# Mutations in a minibinder against an IPExxxVDY family protein

The target is an IPExxxVDY family protein from Avrilella dinanensis.

Target sequence: MEGQKAKNIIKLNLADSYSDEKTLLAIQSNLEDYRLAFFINTNLHLQLCKEKKDISLNNKQIESRFGHYLYEDEDNYLTWRLIDNHSTSSEKKAETTSTNDLFSQMEENIELTSFLIPELKRFDYLLVIEETDDFFDTENLITHIENIPQVSAVYLADWENLKQEHIERLYF

Starting binder: LTEEEQKERLKEAFHEAMPEYLKLYPESLRRVRKAKGEEEKEKIREEFEKRLKKLFAKYFDPEIPGYDTIYKEMLNALQ

Co-folded model of the target and the binder:
């Protein structure tokens, strides 16, 4: 039984550092986000709940938002996040010009904010588990998620294949 | 309501209901797993469905398409 309470008190007291103890899965699925979260909750015995505040990507012309579900398992000292990888809404910011150069900049800015993690754009969702250790049974987790109807693929992402800028979007 | 507006209302109801469902479902699942026979398990499932119907009456509009599908999914999660 993985996720036993409090693996090490020293780990809980460490200064905030980037990604050493995080697991990232990418999930391809046609399920709507709330349905995927429901099936993950019931198959894995989690309590993912929708956060009121979405994750935002901003540039000068576009704000894009990504849904975010959170479960803090205090008994096992794990934090679970289910996150949309494709923008759920985008709002254009006010602008005062209409040149071809400005129009081309707007298209580029939309594309840059359409995916939270562009290297994983083939996947609809990201599942982030914070505070995982070497004994976390990732293979079992993948198997349970793959058994959810309408989940077509689950990929264990390699942090080394992601740009640092993109990794930082997953630090809450 | 348009089809998109109906979907959004269903999603909002689901999100509002989920904290209460997540108290109900794990409690019921633990009771089923500890039960000492099929008669006791069936009683627990009947109690779960009664509470689930109350939860649905509180948060969901039965006129919105998708209601029955979500109800079945939440009911059938208890095994």
């Amino acid at each position: 039984m993985e996720g036993q309470k409090a693996k090490n008190i020293i780990k809980l007291n460490l200064a905030d550092s980037y990604s050493d103890e995080k697991t990232l899965l990418a999930i391809q699925s046609n399920l709507e986000d709330y349905r995927l979260a429901f099936f993950i909750n019931t198959n894995l015995h989690l309590q993912l709940c929708k956060e009121k505040k979405d994750i935002s990507l901003n540039n000068k012309q576009i704000e894009s938002r990504f849904g975010h579900y959170l479960y803090e398992d205090e008994d096992n000292y794990l934090t679970w996040r289910l996150i949309d990888n494709h923008s759920t809404s985008s709002e254009k910011k006010a602008e005062t010009t209409s040149t071809n150069d400005l129009f081309s900049q707007m298209e580029e800015n939309i594309e840059l904010t359409s995916f939270l993690i562009p290297e994983l754009k083939r996947f609809d969702y990201l599942l982030v588990i914070e505070e995982t250790d070497d004994f976390f049974d990732t293979e079992n987790l993948i198997t349970h998620i793959e058994n959810i109807p309408q989940v077509s693929a689950v990929y264990l992402a390699d942090w080394e294949n992601l740009k640092q800028e993109h990794i930082e979007r997953l630090y809450f | 309501l348009t089809e998109e507006e109906q979907k959004e209302r269903l999603k909002e109801a689901f999100h509002e209901a989920m904290p209460e469902y997540l108290k109900l479902y794990p409690e019921s699942l633990r009771r089923v797993r500890k039960a000492k026979g099929e008669e006791e398990k069936e009683k627990i499932r009947e109690e779960f469905e009664k509470r689930l119907k109350k939860l649905f009456a509180k948060y969901f509009d039965p006129e919105i398409p998708g209601y029955d599908t979500i109800y079945k999914e939440m009911l059938n999660a208890l095994q």

However plausible they look, all structures and binding effects here are computed, not measured.

## 1. K11R

K11R is predicted to render the binder far more potent at binding the target. Arg11, in the binder's first helix, keeps the lysine's salt bridge to target Asp33 and its contact with Tyr34. It also approaches the like charge of target Lys50, and binder His15 loses contact with Tyr34. Arginine's broad, flat tip may fit this site better, though the contacts do not explain so large a gain. The mutation is carried forward.

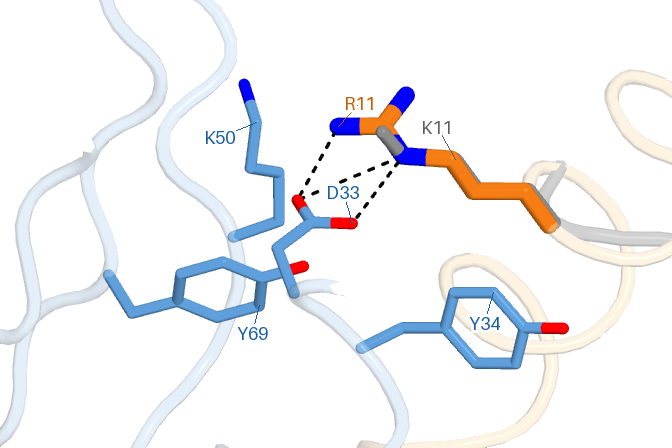
K11R beside target Asp33, Tyr34, Lys50 and Tyr69, with the old side chain in gray, the new one in orange and target residues in blue. In every panel, a dashed line is a polar contact in that particular model; a bond that most other predictions lack is treated as absent in the text.

## 2. E73W

The model suggests that E73W leaves affinity far lower than in the best design so far. Glu73, in the binder's third helix, forms a salt bridge with target Arg35 and rests against Phe39. With tryptophan there, the binder cannot be placed reliably on the target. Losing the negative charge, adding a bulky ring, or both may be responsible. Glu73 stays.

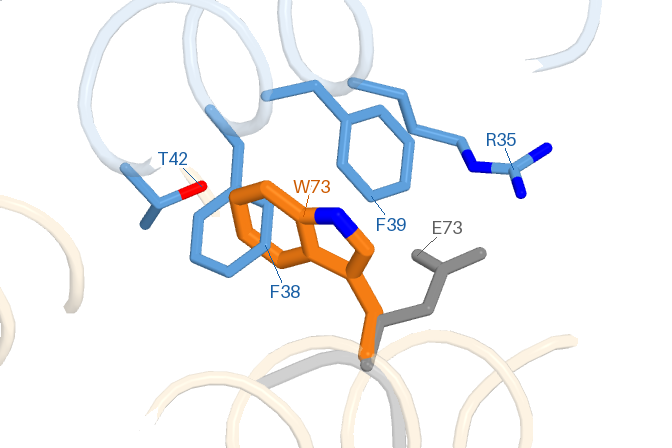
E73W, laid onto the earlier design's pose, with target Arg35, Phe38, Phe39 and Thr42.

## 3. L29M

L29M is expected to weaken binding. Leu29, in the binder's first helix, only grazes target His45, and methionine makes no consistent contact with the target. So marginal a contact hardly explains the decline, and Leu29 is kept.

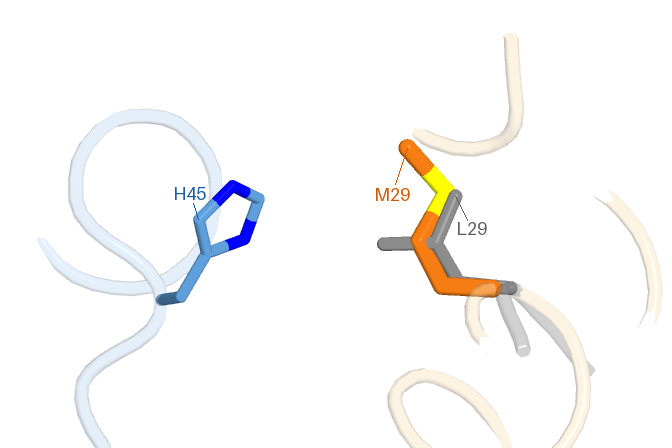
L29M near target His45.

## 4. L22Y

L22Y renders the binder neither more nor less potent in the prediction. Leu22, in the binder's first helix, lies against target Gln47 and shares a backbone hydrogen bond with it. Tyrosine still touches Gln47 but trades that bond for a hydrogen bond and packing with target Asn41. Meanwhile, binder Tyr25 and Ala77 both lose contact with target Thr42. The gains and losses appear to cancel, and Leu22 remains.

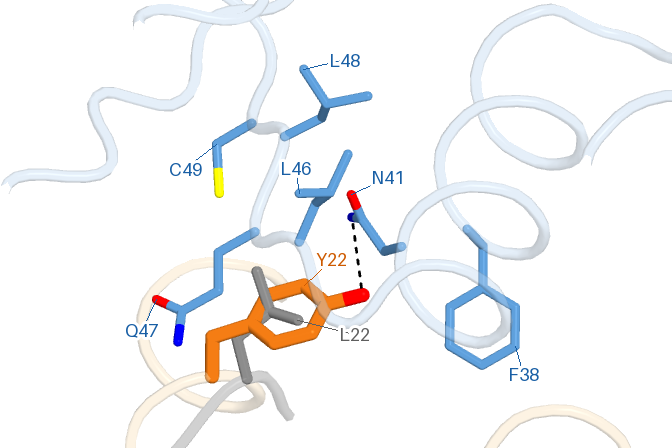
L22Y with target Phe38, Asn41 and Gln47.

## 5. R11Q

The model suggests that R11Q leaves affinity far lower than before. Binder Arg11 pairs with target Asp33 and leans on Tyr34, whereas the glutamine variant has no dependable bound arrangement. Glutamine has neither a charge nor a flat, conjugated group as broad as arginine's, so it may engage this pair poorly. Arg11 is retained.

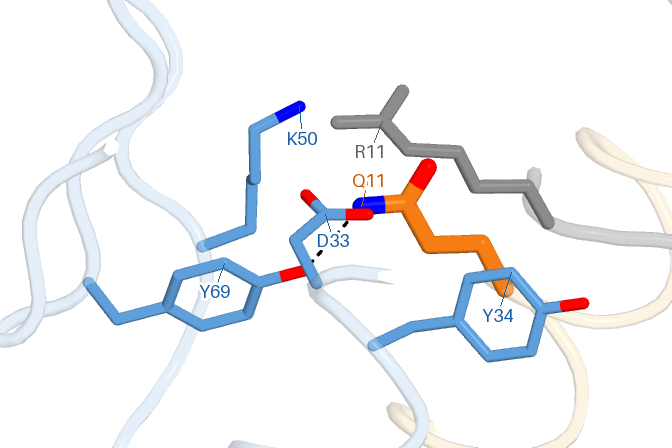
R11Q with target Asp33, Tyr34, Lys50 and Tyr69.

## 6. E73Y

E73Y is expected to weaken binding greatly. Tyrosine cannot reproduce the salt bridge from binder Glu73 to target Arg35, and, as with tryptophan, the position of the binder becomes uncertain. An aromatic ring might seem a natural partner for nearby target Phe39, but it apparently cannot make up for the acid. The mutation is dropped.

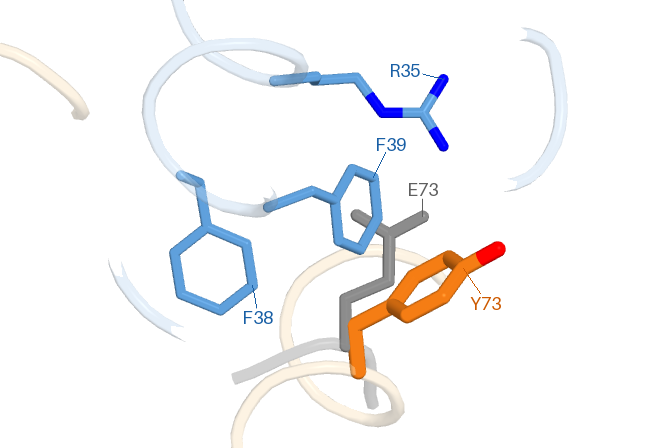
E73Y, superimposed on the earlier design's pose, with target Arg35, Phe38 and Phe39.

## 7. F14Y

F14Y is predicted to render the binder less potent. Phe14, in the binder's first helix, nestles against target Tyr34 and Phe38. Tyrosine keeps both contacts and adds a hydrogen bond to the backbone of Tyr34, while binder His15 regains its contact with that residue. These additions do not explain the decline. One possibility is that the hydroxyl makes the side chain too long for a close fit. Phe14 stays.

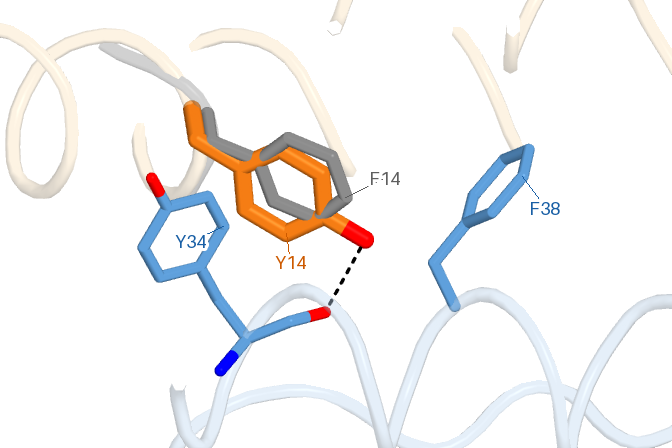
F14Y against target Tyr34 and Phe38.

## 8. H15D

The model suggests that H15D leaves affinity higher than before. Like the histidine it replaces in the binder's first helix, Asp15 touches target Lys50 and Tyr69 and hydrogen-bonds to Tyr69. Further along the helix, binder Met18 now meets target Phe38, and binder Pro19 meets target Cys49. The smaller side chain may let the helix settle closer, and its negative charge may suit Lys50, although no salt bridge is seen. H15D joins K11R in the best design so far.

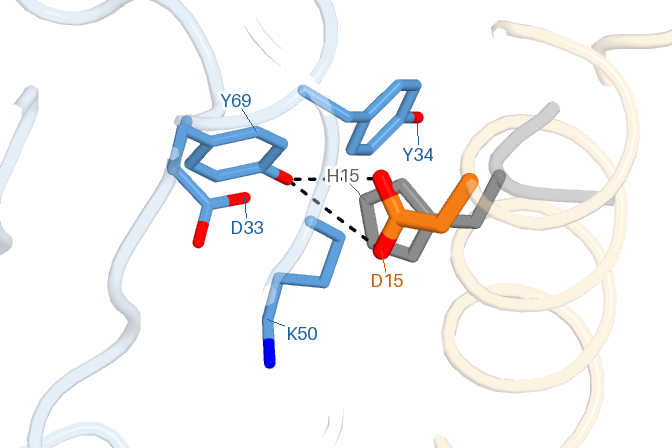
H15D with target Asp33, Tyr34, Lys50 and Tyr69.

## 9. P26Y

P26Y is expected to improve binding. Pro26, in the binder's first helix, only brushes target Gln47. Tyrosine lies against His45 and Gln47 in a target loop and hydrogen-bonds to the backbone of target Asn41 and Leu46. The large ring probably helps by covering surface that proline cannot reach, and removing a proline may also favor the helix. The mutation is carried forward.

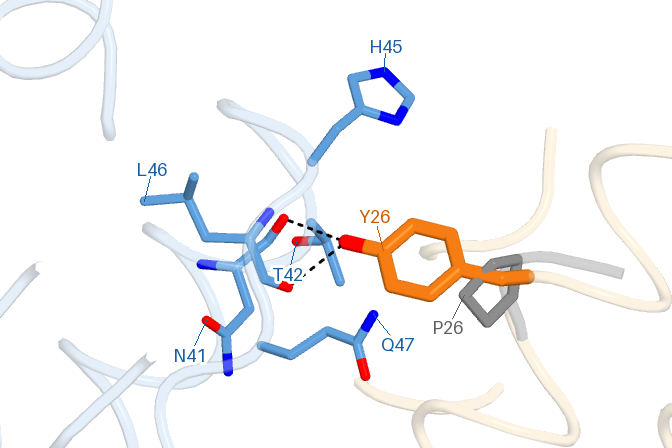
P26Y with target Asn41, His45, Leu46 and Gln47.

## 10. E73D

E73D renders the modelled binder about as potent as the best design so far. Binder Asp73 preserves the salt bridge to target Arg35 and the contact with Phe39, and it also touches Phe38. Elsewhere, binder Arg11 is no longer close to target Lys50. The acidic group seems to matter more here than the length of the side chain. With no clear gain, Glu73 stays.

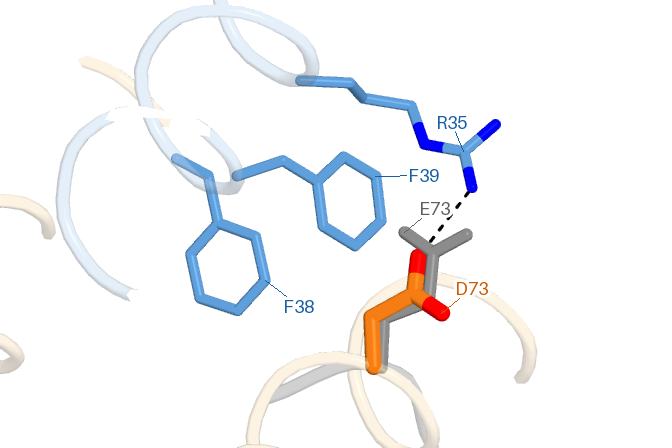
E73D with target Arg35, Phe38 and Phe39.

## 11. R33V

The model suggests that R33V leaves affinity about where it was. Binder Arg33, in the first helix, makes only glancing contact with target His45, and valine has no lasting contact at all. This position appears to lie at the fringe of the interface and contribute little. The mutation is not kept.

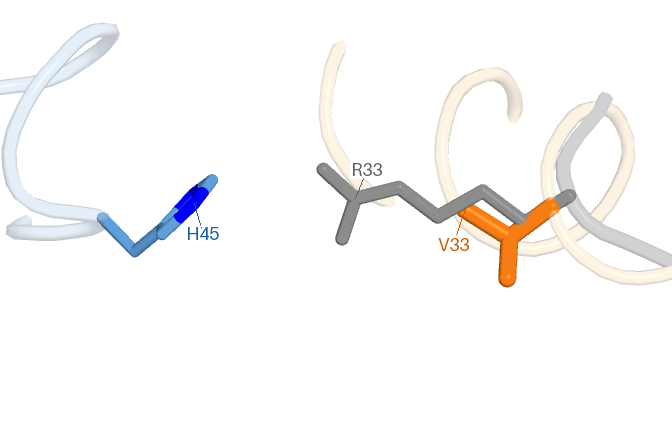
R33V near target His45.

## 12. E73Y

E73Y, now made in the design carrying Asp15 and Tyr26, is expected to weaken binding. The decline is smaller than in variant 6, and this time the contacts can be read. Binder Tyr73 sits against target Phe38 and Phe39, but the salt bridge to Arg35 is gone, and binder Ala77 loses contact with target Thr42. Aromatic packing again seems a poor exchange for the charge pair, so Glu73 is retained.

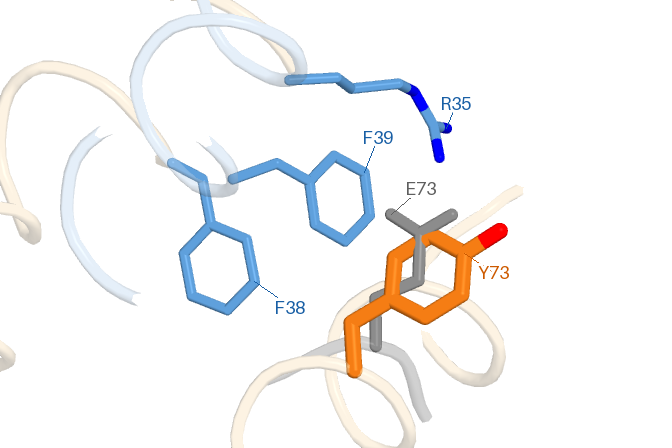
E73Y with target Arg35, Phe38 and Phe39.

## 13. R11H

R11H is predicted to render the binder neither more nor less potent. In the best design so far, binder Arg11 forms salt bridges with target Asp33 and Asp84, touches Tyr34 and lies near the like charge of Lys50. Histidine keeps the Tyr34 contact, hydrogen-bonds to target Asp33 and Tyr69, and avoids that possible repulsion.

A salt bridge therefore seems dispensable here if a flat, polar group supplies both packing and hydrogen bonds. Glutamine fared much worse, though in an earlier design, so the comparison is imperfect. Arg11 stays.

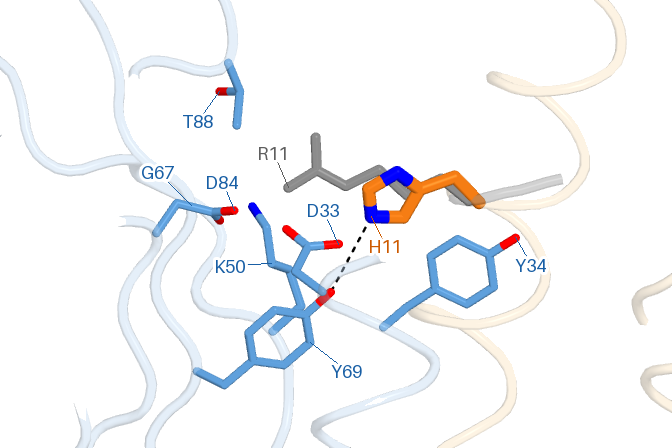
R11H with target Asp33, Tyr34, Lys50, Tyr69 and Asp84.

## 14. F14H

The model suggests that F14H leaves affinity roughly unchanged. Binder His14 lies against target Tyr34 and Phe38, just as phenylalanine does. Because this smaller, polar ring is tolerated and tyrosine is disfavored, the site may be more sensitive to length than to polarity. Phe14 is kept.

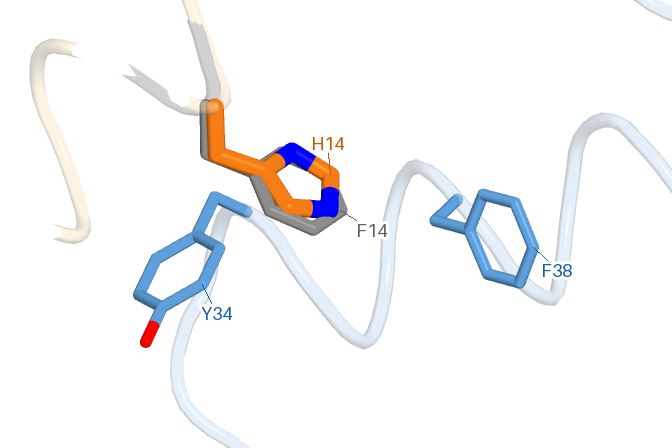
F14H against target Tyr34 and Phe38.

## 15. Y26F

Y26F is expected to leave binding essentially as is. Without the hydroxyl, binder residue 26 loses its hydrogen bonds to the backbone of target Asn41 and Leu46, but the ring still covers His45 and Gln47 and now rests on Leu46 too. Binder Tyr25 gains a hydrogen bond to the backbone of target Thr42, and binder Arg11 is no longer near target Lys50. The benefit of P26Y thus probably owes more to the ring than to the hydroxyl, although these shifts may offset some loss. Tyr26 remains.

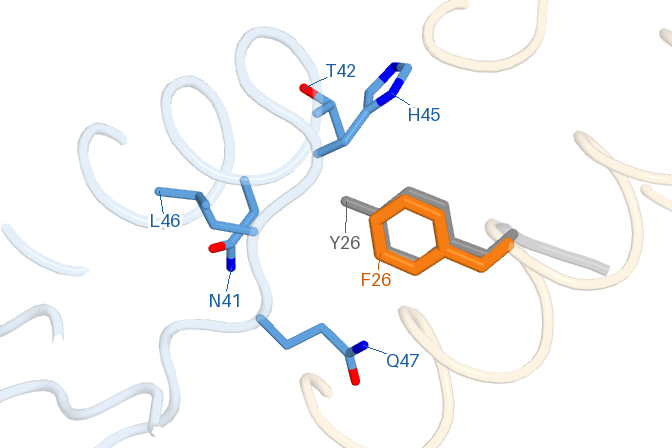
Y26F with target Asn41, His45, Leu46 and Gln47.

## 16. Y25R

Y25R is predicted to render the binder far less potent. Tyr25, in the binder's first helix, rests on target Thr42. Arginine keeps that contact and adds a hydrogen bond to the Thr42 backbone, but neighboring binder Tyr26 loses its bond to the backbone of target Asn41. That loss is unlikely to explain the drop, since Y26F tolerates it. A flexible, charged side chain may simply be a poor substitute for the ring. The mutation is dropped.

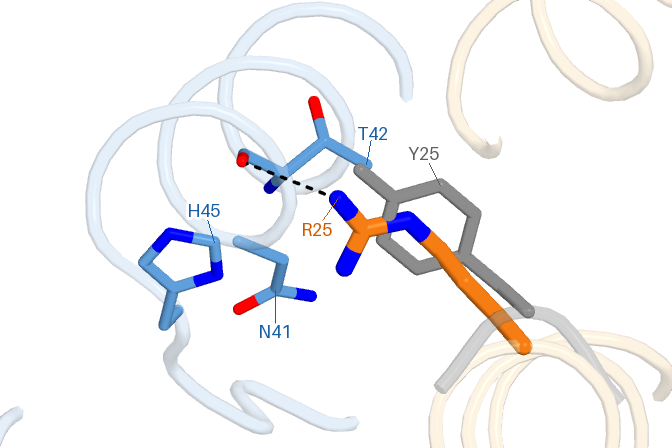
Y25R with target Asn41, Thr42 and His45.

## 17. M18Y

The model suggests that M18Y leaves affinity much lower than before. Tyrosine keeps the contact that binder Met18 makes with target Phe38 and adds a hydrogen bond to Asn41, while binder Tyr25 gains one to the backbone of target Thr42. However, binder Asp15, about a helical turn away, loses its contacts with target Lys50 and Tyr69, including the hydrogen bond. The rigid ring may push this part of the helix away from the target. Met18 stays.

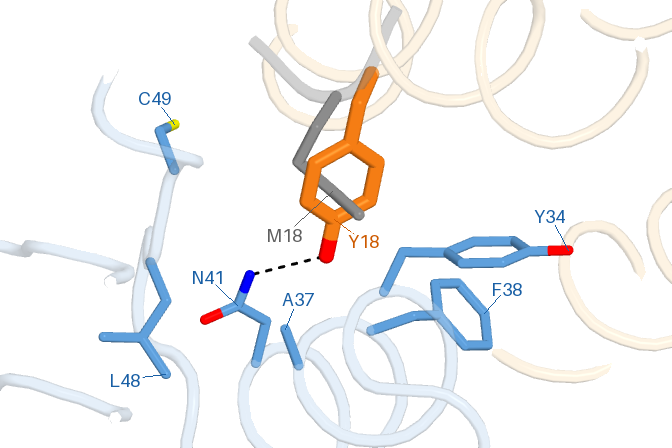
M18Y with target Tyr34, Phe38, Asn41 and Cys49.

## 18. P19N

P19N is expected to weaken binding. Pro19, in the binder's first helix, fits against target Cys49, which asparagine only skims. Binder Met18 gains a contact with target Ala37, apparently without making up the difference. Proline's compact, nonpolar ring probably suits the cysteine better than a polar amide does, and Pro19 is retained.

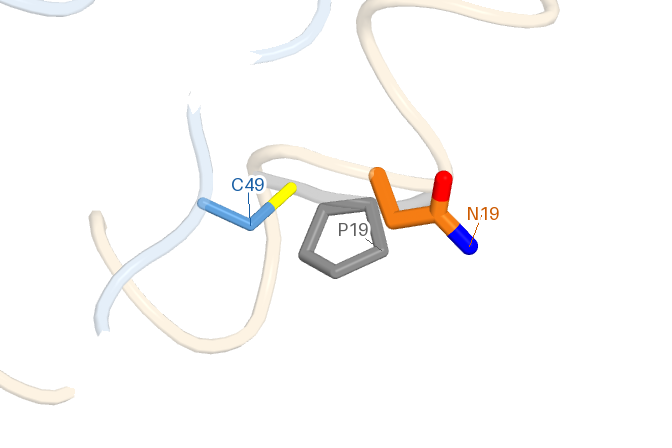
P19N beside target Cys49.

## Final design

The best design overall is variant 9, which carries K11R+H15D+P26Y. It is predicted to bind far better than the starting binder, and its modelled interface is a confident one.

Final sequence: LTEEEQKERLREAFDEAMPEYLKLYYESLRRVRKAKGEEEKEKIREEFEKRLKKLFAKYFDPEIPGYDTIYKEMLNALQ

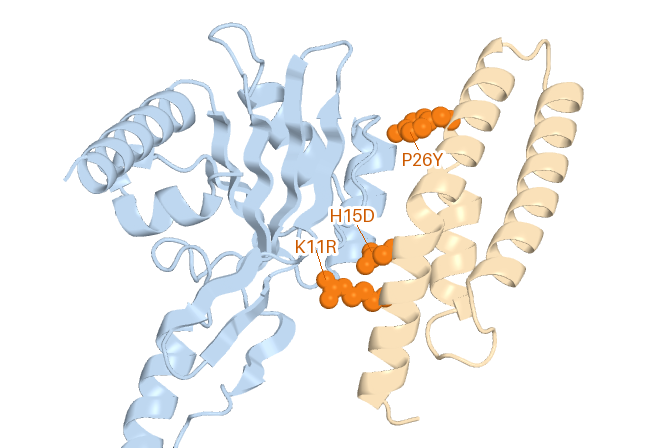
The whole final complex, with the target in pale blue, the binder in pale orange and the side chains that differ from the start as orange spheres.

## What the predictions favor

The modelled interface rests on the binder's first and third helices. Binder Phe14, Met18, Tyr21 and Met74 surround target Phe38, while Tyr25 and Ala77 meet target Thr42, and Leu22 lies against target Asn41 and Gln47. Of these, positions 21, 74 and 77 are untested.

The predictions favor arginine at binder position 11, facing target Asp33, Asp84 and Tyr34, with histidine a comparable alternative. They favor aspartate at position 15, beside target Lys50 and Tyr69, and either acidic residue at position 73, opposite target Arg35. Position 26 does best with tyrosine or phenylalanine against the target's His45–Gln47 loop, and position 14 with a compact ring, phenylalanine or histidine. Met18, Pro19, Tyr25 and Leu29 each do better than the one replacement tried, while Tyr22 and Val33 offer no clear gain.

The predictions disfavor glutamine at binder position 11, tyrosine at 14 or 18, asparagine at 19, arginine at 25, methionine at 29 and large aromatic residues at 73. An added hydrogen bond is a poor guide on this surface, since F14Y, M18Y and Y25R each gain one and are all expected to bind more weakly.